Client: This site on a bacterial acylphosphatase poses a mixed chemical problem. Two helices and the loop between them offer greasy patches, but acidic and basic side chains sit among them, and some backbone groups near the loop are open to hydrogen bonding. A binder has to bury the first, match the second and satisfy the third. The target is this chain:
Target, acylphosphatase: MKRFRCYFSGRVQGVGFRFYVERAALGFPGLTGFVRNLADGRVEVVAEAEGPVLDAFLEALRGGDLGRNVRRLEVLEEKATGAFADFRITF
The binder is a nanobody, with residues numbered sequentially along the chain:
Starting binder: QVQLVESGGGLVQVGGSLRLSCVVSGSRSSLKFMGWYRQAPGKRREMVADILGEKGKLYAGSVKGRFTISRDNAKKTSYLQMNNVKPEDTGVYYCRLFEGGWYWGQGTQVTVSS

The two are predicted to dock like this:
Amino acid sequence: MKRFRCYFSGRVQGVGFRFYVERAALGFPGLTGFVRNLADGRVEVVAEAEGPVLDAFLEALRGGDLGRNVRRLEVLEEKATGAFADFRITF
Amino acid sequence: QVQLVESGGGLVQVGGSLRLSCVVSGSRSSLKFMGWYRQAPGKRREMVADILGEKGKLYAGSVKGRFTISRDNAKKTSYLQMNNVKPEDTGVYYCRLFEGGWYWGQGTQVTVSS
Repeated sequence: MKRFRCYFSGRVQGVGFRFYVERAALGFPGLTGFVRNLADGRVEVVAEAEGPVLDAFLEALRGGDLGRNVRRLEVLEEKATGAFADFRITF
Repeated sequence: QVQLVESGGGLVQVGGSLRLSCVVSGSRSSLKFMGWYRQAPGKRREMVADILGEKGKLYAGSVKGRFTISRDNAKKTSYLQMNNVKPEDTGVYYCRLFEGGWYWGQGTQVTVSS
């Protein structure tokens, strides 16, 4: 069980990116966390799951039509806490 | 429009083997995120095996060592090889794919008999 804190930069706000993240997340086994817009124009994704699941999740987010809008992805590994019951869009 | 069609289900004796196939149509990309799920009567649909991108595979603990997931990207097909089947493997088996969203097949019945 790991936690990734991810920052997506580029044309990622106002284009449906958070909904795409949520849709993807809901299908990955045991994945919990949140996605939100940041005031500086980035999108923050915090996700907890087994390591291989997190890797696949990030690969899925970088693909597809909306993945082309991402100019930079920063990923920080943190200790998983089990703090999330599901995956949600937050504010 | 992406569609998934499962086949290969049926009756199999305890300890036997069965191979399920899932043919994908309408997809324009590789089959990077495919999986097999199953649902027994009165139970929730549960993960059996997932292909997680180019290299990753994940198996439920109850099938590890007995089932093998694979794919043939040229044929747009995923396979689930079920060996040494047990009564608890009985259920409807669904394949699924992530391609801009999650897509599911209609399912194929597997029944394990003694």
What holds the two together at the start?

Consultant: Everything here, structures and outcomes alike, is computed by a structure prediction model, and no experiment confirms it. In the starting model, binder F33 (CDR1) sits among target F28, A56, E59 and A60, while K32 beside it forms a salt bridge with E59. From CDR2, L52 meets V53 and A56, and L58 meets P29. In CDR3, F98 nestles against Y20, A24 and A60. The R96 side chain hydrogen-bonds to the backbone of G27, and the W102 side chain does the same to R23 and A24 while covering G27 and F28. G100 uses its own backbone to hydrogen-bond to R23.

Client: Step 1 combines four mutations: K to Y at position 32, G to H at position 53, R to Q at position 96 and W to S at position 102. How does the set fare?

Consultant: It underperforms the starting design by a wide margin in silico, so the start remains the running best. The model no longer places the binder reliably, so no new contacts can be read. What is at stake is clear, though: K32's salt bridge, R96's hydrogen bond, and W102's hydrogen bonds and aromatic cover. G53 only grazes E59. Serine is probably too small to replace tryptophan's surface, but the four changes can't be separated.

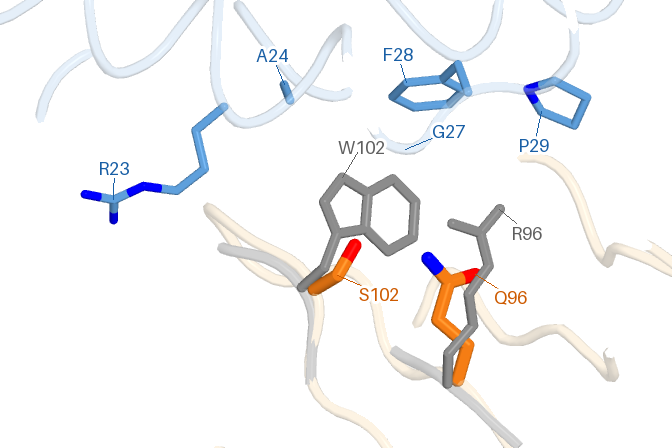
W to S at position 102 and R to Q at position 96, laid onto the earlier pose near target R23, A24, G27, F28 and P29; old side chains are gray, new ones orange and target residues blue. In every panel, a dashed line is a polar contact in that particular model; the text counts only contacts that most of the models share.

Client: Step 2 pairs E to K at position 54 in CDR2 with F to W at position 98 in CDR3. What happens?

Consultant: The pair is predicted to bind more tightly, and both mutations enter the running best. W98 keeps F98's contacts with Y20, A24 and A60, adds R23, and its side chain gains a hydrogen bond to the backbone of A60. Residue 54 touches E59 only lightly before and after, but lysine brings a charge opposite to E59's where glutamate brought a like one. Both changes plausibly help; their shares are unknown.

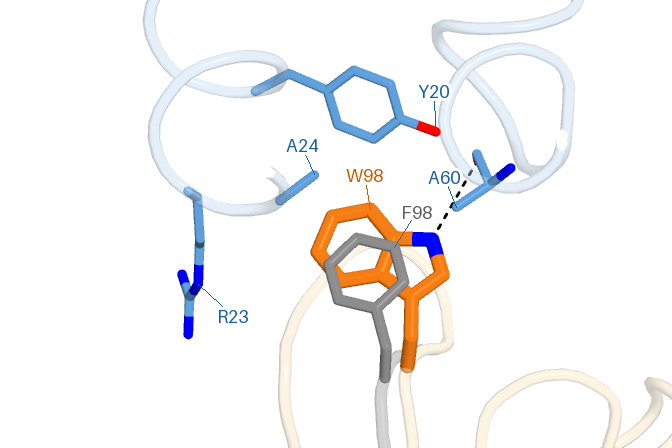
F to W at position 98, beside target Y20, R23, A24 and A60.

Client: Step 3 takes L to S at position 52 and R to Q at position 96. Does the running best change?

Consultant: No. The complex is predicted to be strongly destabilized, and the binder loses any dependable placement. Before the change, L52 lies against F28, P52 and A56, and R96 holds the G27 backbone. Small, polar serine suits that greasy surface poorly, which may be part of the cause, though the glutamine could matter as much.

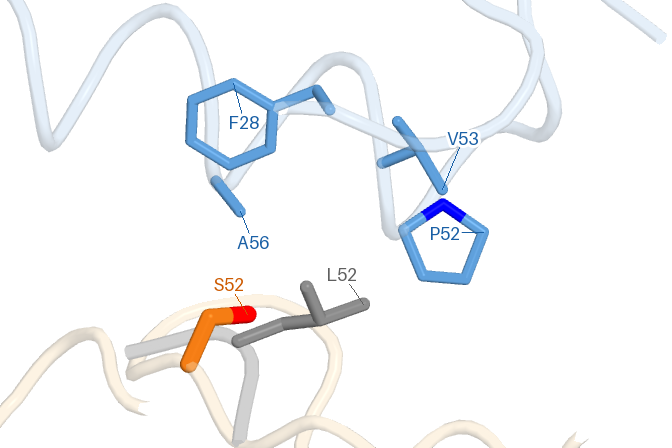
L to S at position 52, laid onto the earlier pose near target F28, P52, V53 and A56.

Client: Step 4 has four mutations: D to E at position 50, L to F at position 52, G to R at position 53 and G to R at position 101. Where does that land?

Consultant: Predicted affinity is essentially unchanged, and the running best stays as it is. R53 gains a salt bridge with E59 but comes near R62, which carries the same charge. K32 loses its own salt bridge with E59. F52 gives up F28, P52 and A56 for E59, L58 moves from P29 to P52, and residues 50 and 101 still make only marginal contact. Gains and losses seem to offset each other.

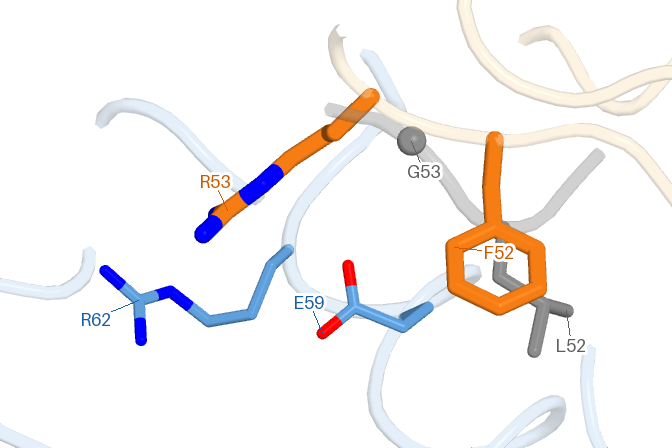
L to F at position 52 and G to R at position 53, with the old binder laid onto the new pose, near target E59 and R62.

Client: Step 5 is a single mutation, W to V at position 98. What does it do?

Consultant: It brings a large predicted loss, and W98 stays. The tryptophan touches Y20, R23, A24 and A60 and hydrogen-bonds to A60's backbone; with valine, the model finds no trustworthy arrangement. Valine is smaller, isn't aromatic and has no side-chain group for that hydrogen bond, which probably explains the drop.

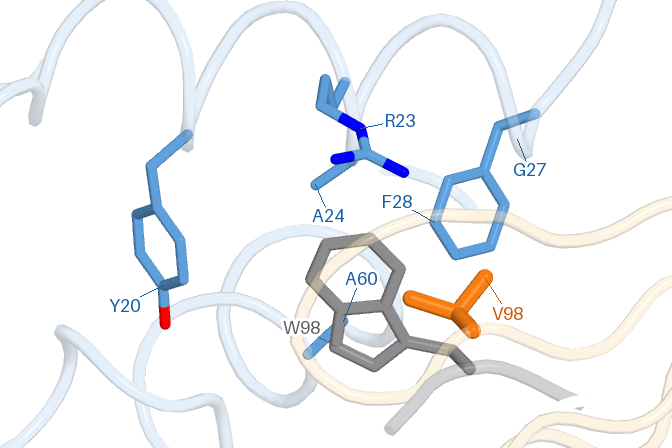
W to V at position 98, near target Y20, R23, A24, G27, F28 and A60.

Client: Step 6 joins G to Y at position 53 with W to Q at position 98. Is that any different?

Consultant: It is predicted to bind far more weakly, and neither mutation is kept. The binder's position again becomes uncertain. G53 has little contact to lose, whereas W98 has a great deal. Glutamine can hydrogen-bond but lacks the broad aromatic face, a likely handicap here, although the tyrosine may contribute too.

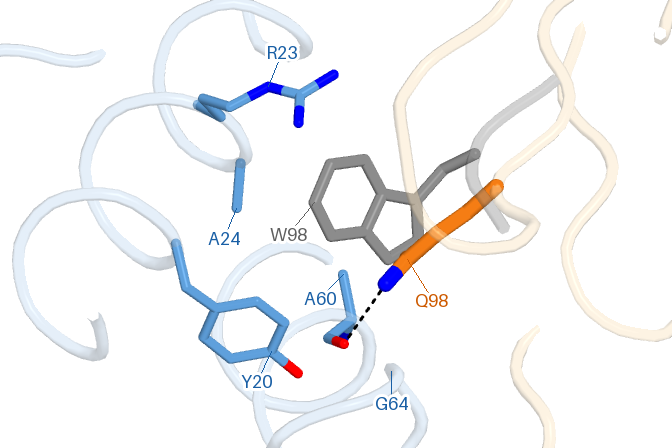
W to Q at position 98, near target Y20, R23, A24, A60 and G64.

Client: Step 7 puts isoleucine at position 98, W to I, with nothing else altered. How does it compare?

Consultant: It falls far below the running best in silico. Isoleucine is greasy and larger than valine, yet the prediction still can't settle on a binding arrangement. Like valine, it offers neither an aromatic ring nor a side-chain hydrogen bond to A60, so greasiness alone appears insufficient.

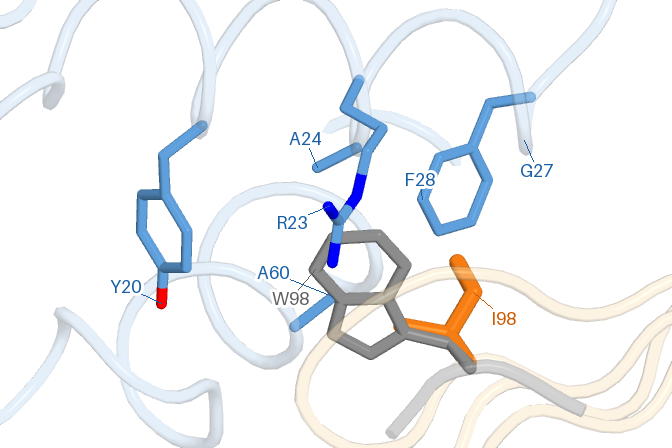
W to I at position 98, near target Y20, R23, A24, G27, F28 and A60.

Client: Step 8 is R to K at position 96, again alone. What follows?

Consultant: There is a predicted gain, and K96 joins the running best. The lysine side chain keeps the hydrogen bond to G27's backbone that arginine made, and it keeps the positive charge. That explains why the swap is tolerated, but the listed contacts don't show why it improves matters.

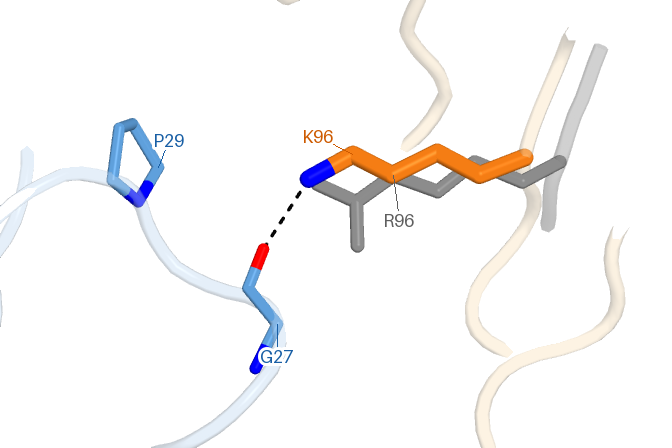
R to K at position 96, near target G27 and P29.

Client: Step 9 makes four mutations: S to G at position 29, G to T at position 56, K to T at position 57 and K back to R at position 96. What is the result?

Consultant: The set outperforms the running best in silico, and all four are carried forward. R96 again bonds to G27's backbone, T56 lightly meets P52, and residues 29 and 57 have no lasting contact with the target. Meanwhile L52 loses A56, and binder K55 loses target P52 and D55. The contacts don't account for the gain, and no single mutation can claim it.

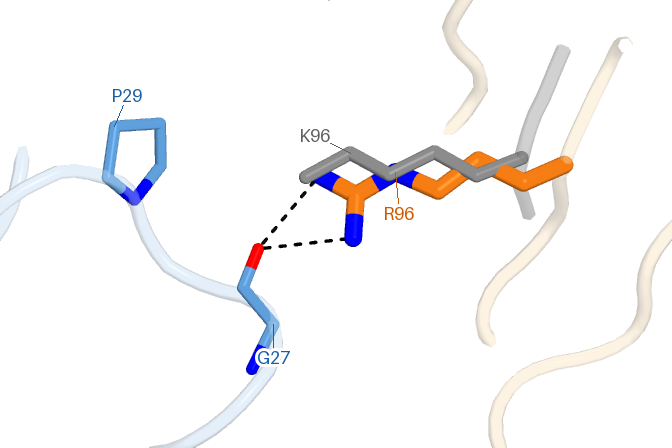
K to R at position 96, near target G27 and P29.

Client: Step 10 changes T to M at position 56 by itself. Does the larger side chain matter?

Consultant: It is predicted to destabilize the complex severely, so T56 remains. Oddly, methionine makes more contact than threonine, lying against P52 and V53 where T56 only brushes P52. The contacts don't explain the loss; extra greasy contact evidently doesn't guarantee a better prediction.

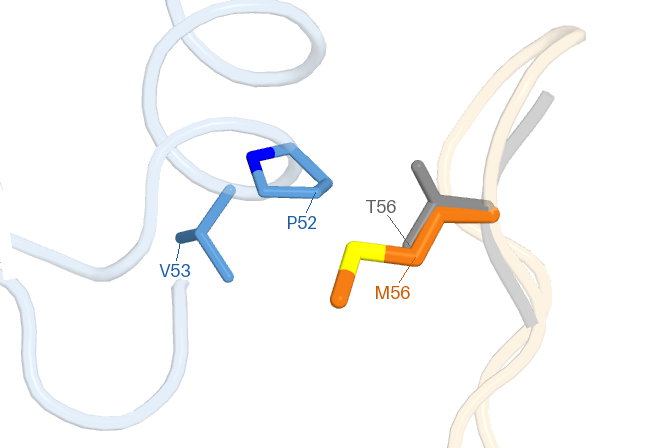
T to M at position 56, near target P52 and V53.

Client: Step 11 pairs G to N at position 53 with K to R at position 54. What is the verdict?

Consultant: Predicted affinity is lower, a plain loss but not a collapse. N53 stays at the edge of E59, R54 loses K54's light touch on that residue, and L52 picks up V53. Arginine keeps the positive charge, so charge alone can't be the reason, and these small shifts don't settle which mutation hurts.

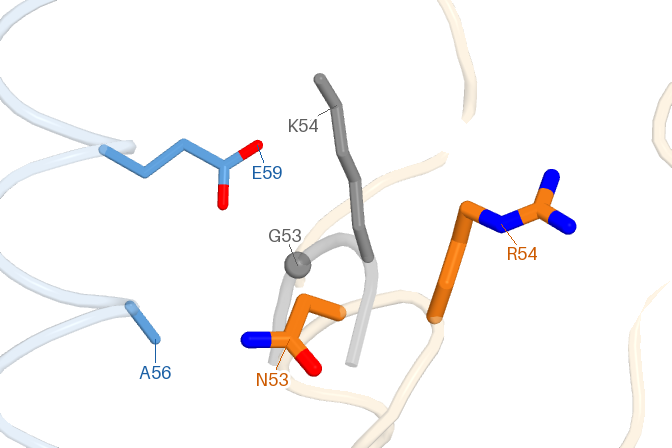
G to N at position 53 and K to R at position 54, near target A56 and E59.

Client: Step 12 isolates position 53 with G to A. What does so small a mutation do?

Consultant: It costs a great deal in the prediction, and G53 is retained. Alanine touches E59 as slightly as glycine does, but neighbouring L52 loses its contact with F28. Even one added methyl group may disturb this stretch of CDR2, though the contacts give only that hint.

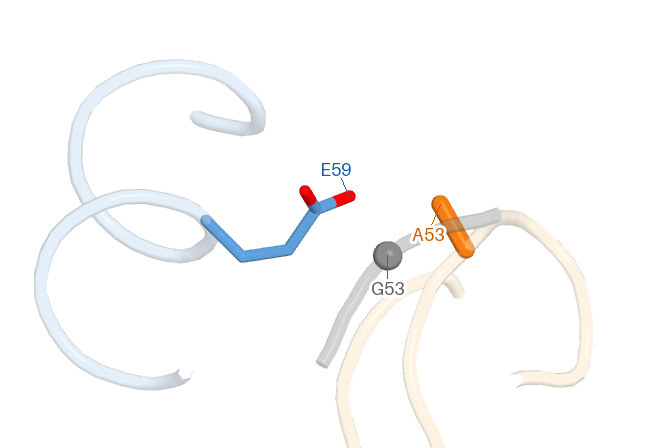
G to A at position 53, with the old binder laid onto the new pose, near target E59.

Client: Step 13 has K to F at position 32, K to S at position 54, W to F at position 98 and W to F at position 102. How does it do?

Consultant: It is predicted to bind much more weakly, without a stable placement on the site. Phenylalanine keeps an aromatic ring at 98 and 102 but can't make the side-chain hydrogen bonds that W98 sends to A60's backbone and W102 to those of R23 and A24. That is a plausible reason, though K32 and K54, both lightly touching E59, change as well.

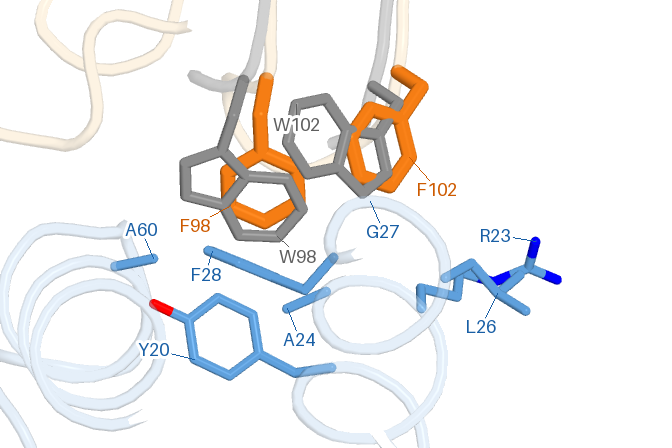
W to F at positions 98 and 102, near target Y20, R23, A24, L26, G27, F28 and A60.

Client: Step 14 combines D to W at position 50 with R to S at position 96. Where does it stand?

Consultant: Far behind the running best in silico. W50 now lies against P29, Y37 gains a hydrogen bond to G27's backbone, M47 reaches P29 and L52 regains A56. But S96 no longer meets the target. Short, uncharged serine can't stand in for arginine, and that lost bond may outweigh the gains, unless W50 is itself the trouble.

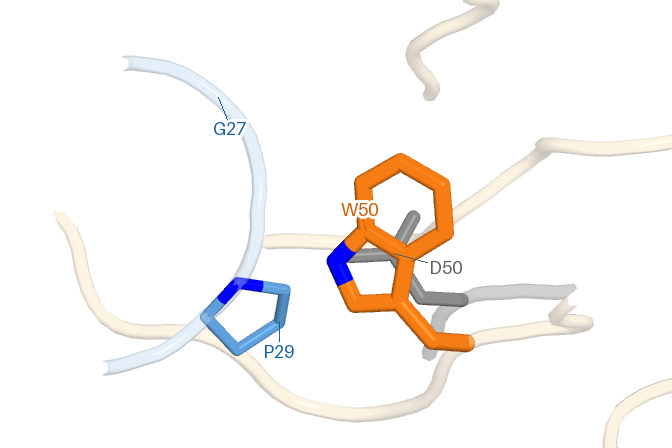
D to W at position 50, near target G27 and P29.

Client: Step 15 takes K to E at position 54, T to S at position 56, and W to F at both 98 and 102. What is predicted?

Consultant: A heavy loss, leaving the running best untouched. The model gives no dependable interface. Both tryptophans' side-chain hydrogen bonds are unavailable to phenylalanine, and E54 puts a negative charge back near E59. Either could contribute; the set doesn't say which.

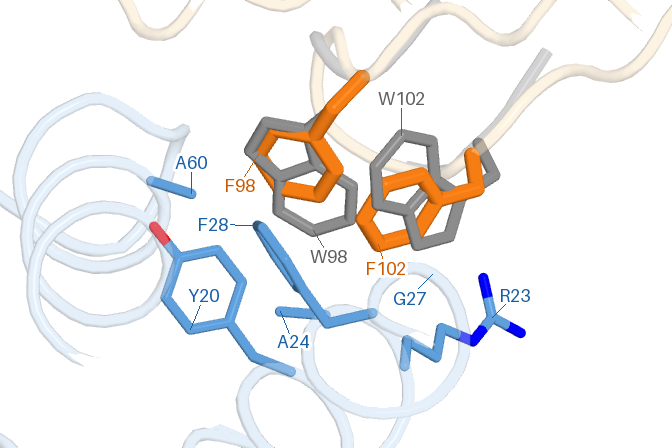
W to F at positions 98 and 102, near target Y20, R23, A24, G27, F28 and A60.

Client: Step 16 sets F to W at position 33, G to Y at position 53, K to H at position 54 and W to T at position 102. Does it hold?

Consultant: The complex is predicted to be greatly destabilized, and no mutation is kept. F33 starts well fitted among F28, A56, E59 and A60, and W102 covers G27 and F28. Threonine lacks the aromatic surface for that second job, a likely weakness, but the effect of a larger ring at 33 can't be isolated.

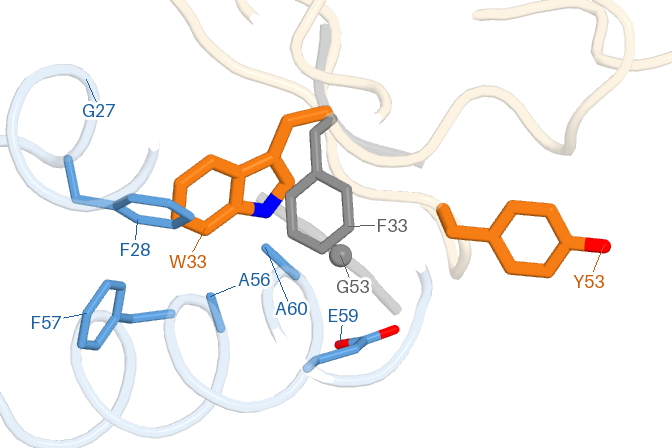
F to W at position 33 and G to Y at position 53, laid onto the earlier pose near target G27, F28, A56, F57, E59 and A60.

Client: Step 17 is K to N at position 32, K to E at position 54, and W to F at 98 and 102. What comes of it?

Consultant: It trails the running best by a wide margin in silico, again with no reliable placement. Two positive charges near E59 disappear, one of them replaced by a negative charge, and both tryptophan hydrogen-bonding groups go too. Each loss is a reasonable suspect, none a proven one.

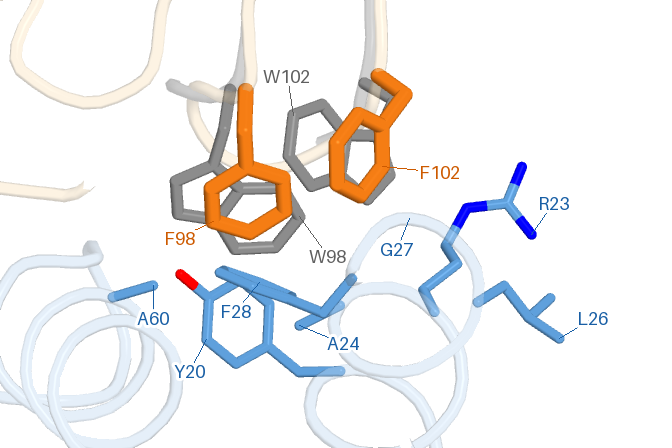
W to F at positions 98 and 102, near target Y20, R23, A24, L26, G27, F28 and A60.

Client: Which design is best overall, and how does it compare with the start?

Consultant: The step 9 design is best, and it outperforms the start by a large margin in silico, with moderate confidence in its modelled interface. It differs by G29, K54, T56, T57 and W98; position 96 is arginine again.
Final binder: QVQLVESGGGLVQVGGSLRLSCVVSGSRGSLKFMGWYRQAPGKRREMVADILGKKTTLYAGSVKGRFTISRDNAKKTSYLQMNNVKPEDTGVYYCRLWEGGWYWGQGTQVTVSS

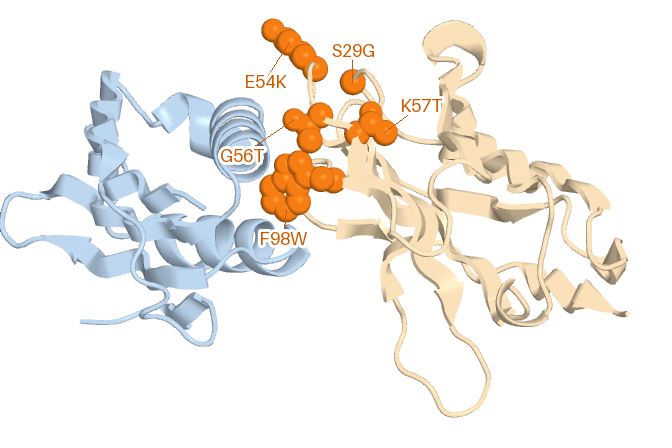
The whole final complex, with the target pale blue, the binder pale orange, and the side chains that differ from the start shown as orange spheres.

Client: So what does this target want from a binder?

Consultant: The predictions favor a CDR3 anchored by two tryptophans. W98 fills the surface around Y20, R23, A24 and A60 and bonds to A60's backbone; valine and isoleucine each fail there alone, while glutamine and phenylalanine fail only in company. W102 pairs aromatic cover over G27 and F28 with hydrogen bonds to the backbone of R23 and A24, and every set that replaces it does badly. Position 96 favors a long, positive side chain that reaches G27's backbone: both arginine and lysine do so, while the sets with glutamine or serine lose heavily.

Around the greasy patch, F33 is worth keeping, though its one replacement is tested only in a set. At position 52 a greasy side chain looks sensible: the set with serine fails, and the one with phenylalanine merely breaks even. Near E59, positive charge at 54 is a reasonable choice, but arginine's set falls short and lysine's benefit is never isolated. G53 is best left alone, since even alanine is costly, although arginine is tolerated within one set. At 56, threonine is favored over methionine, a reminder that more contact doesn't always mean a better predicted binder.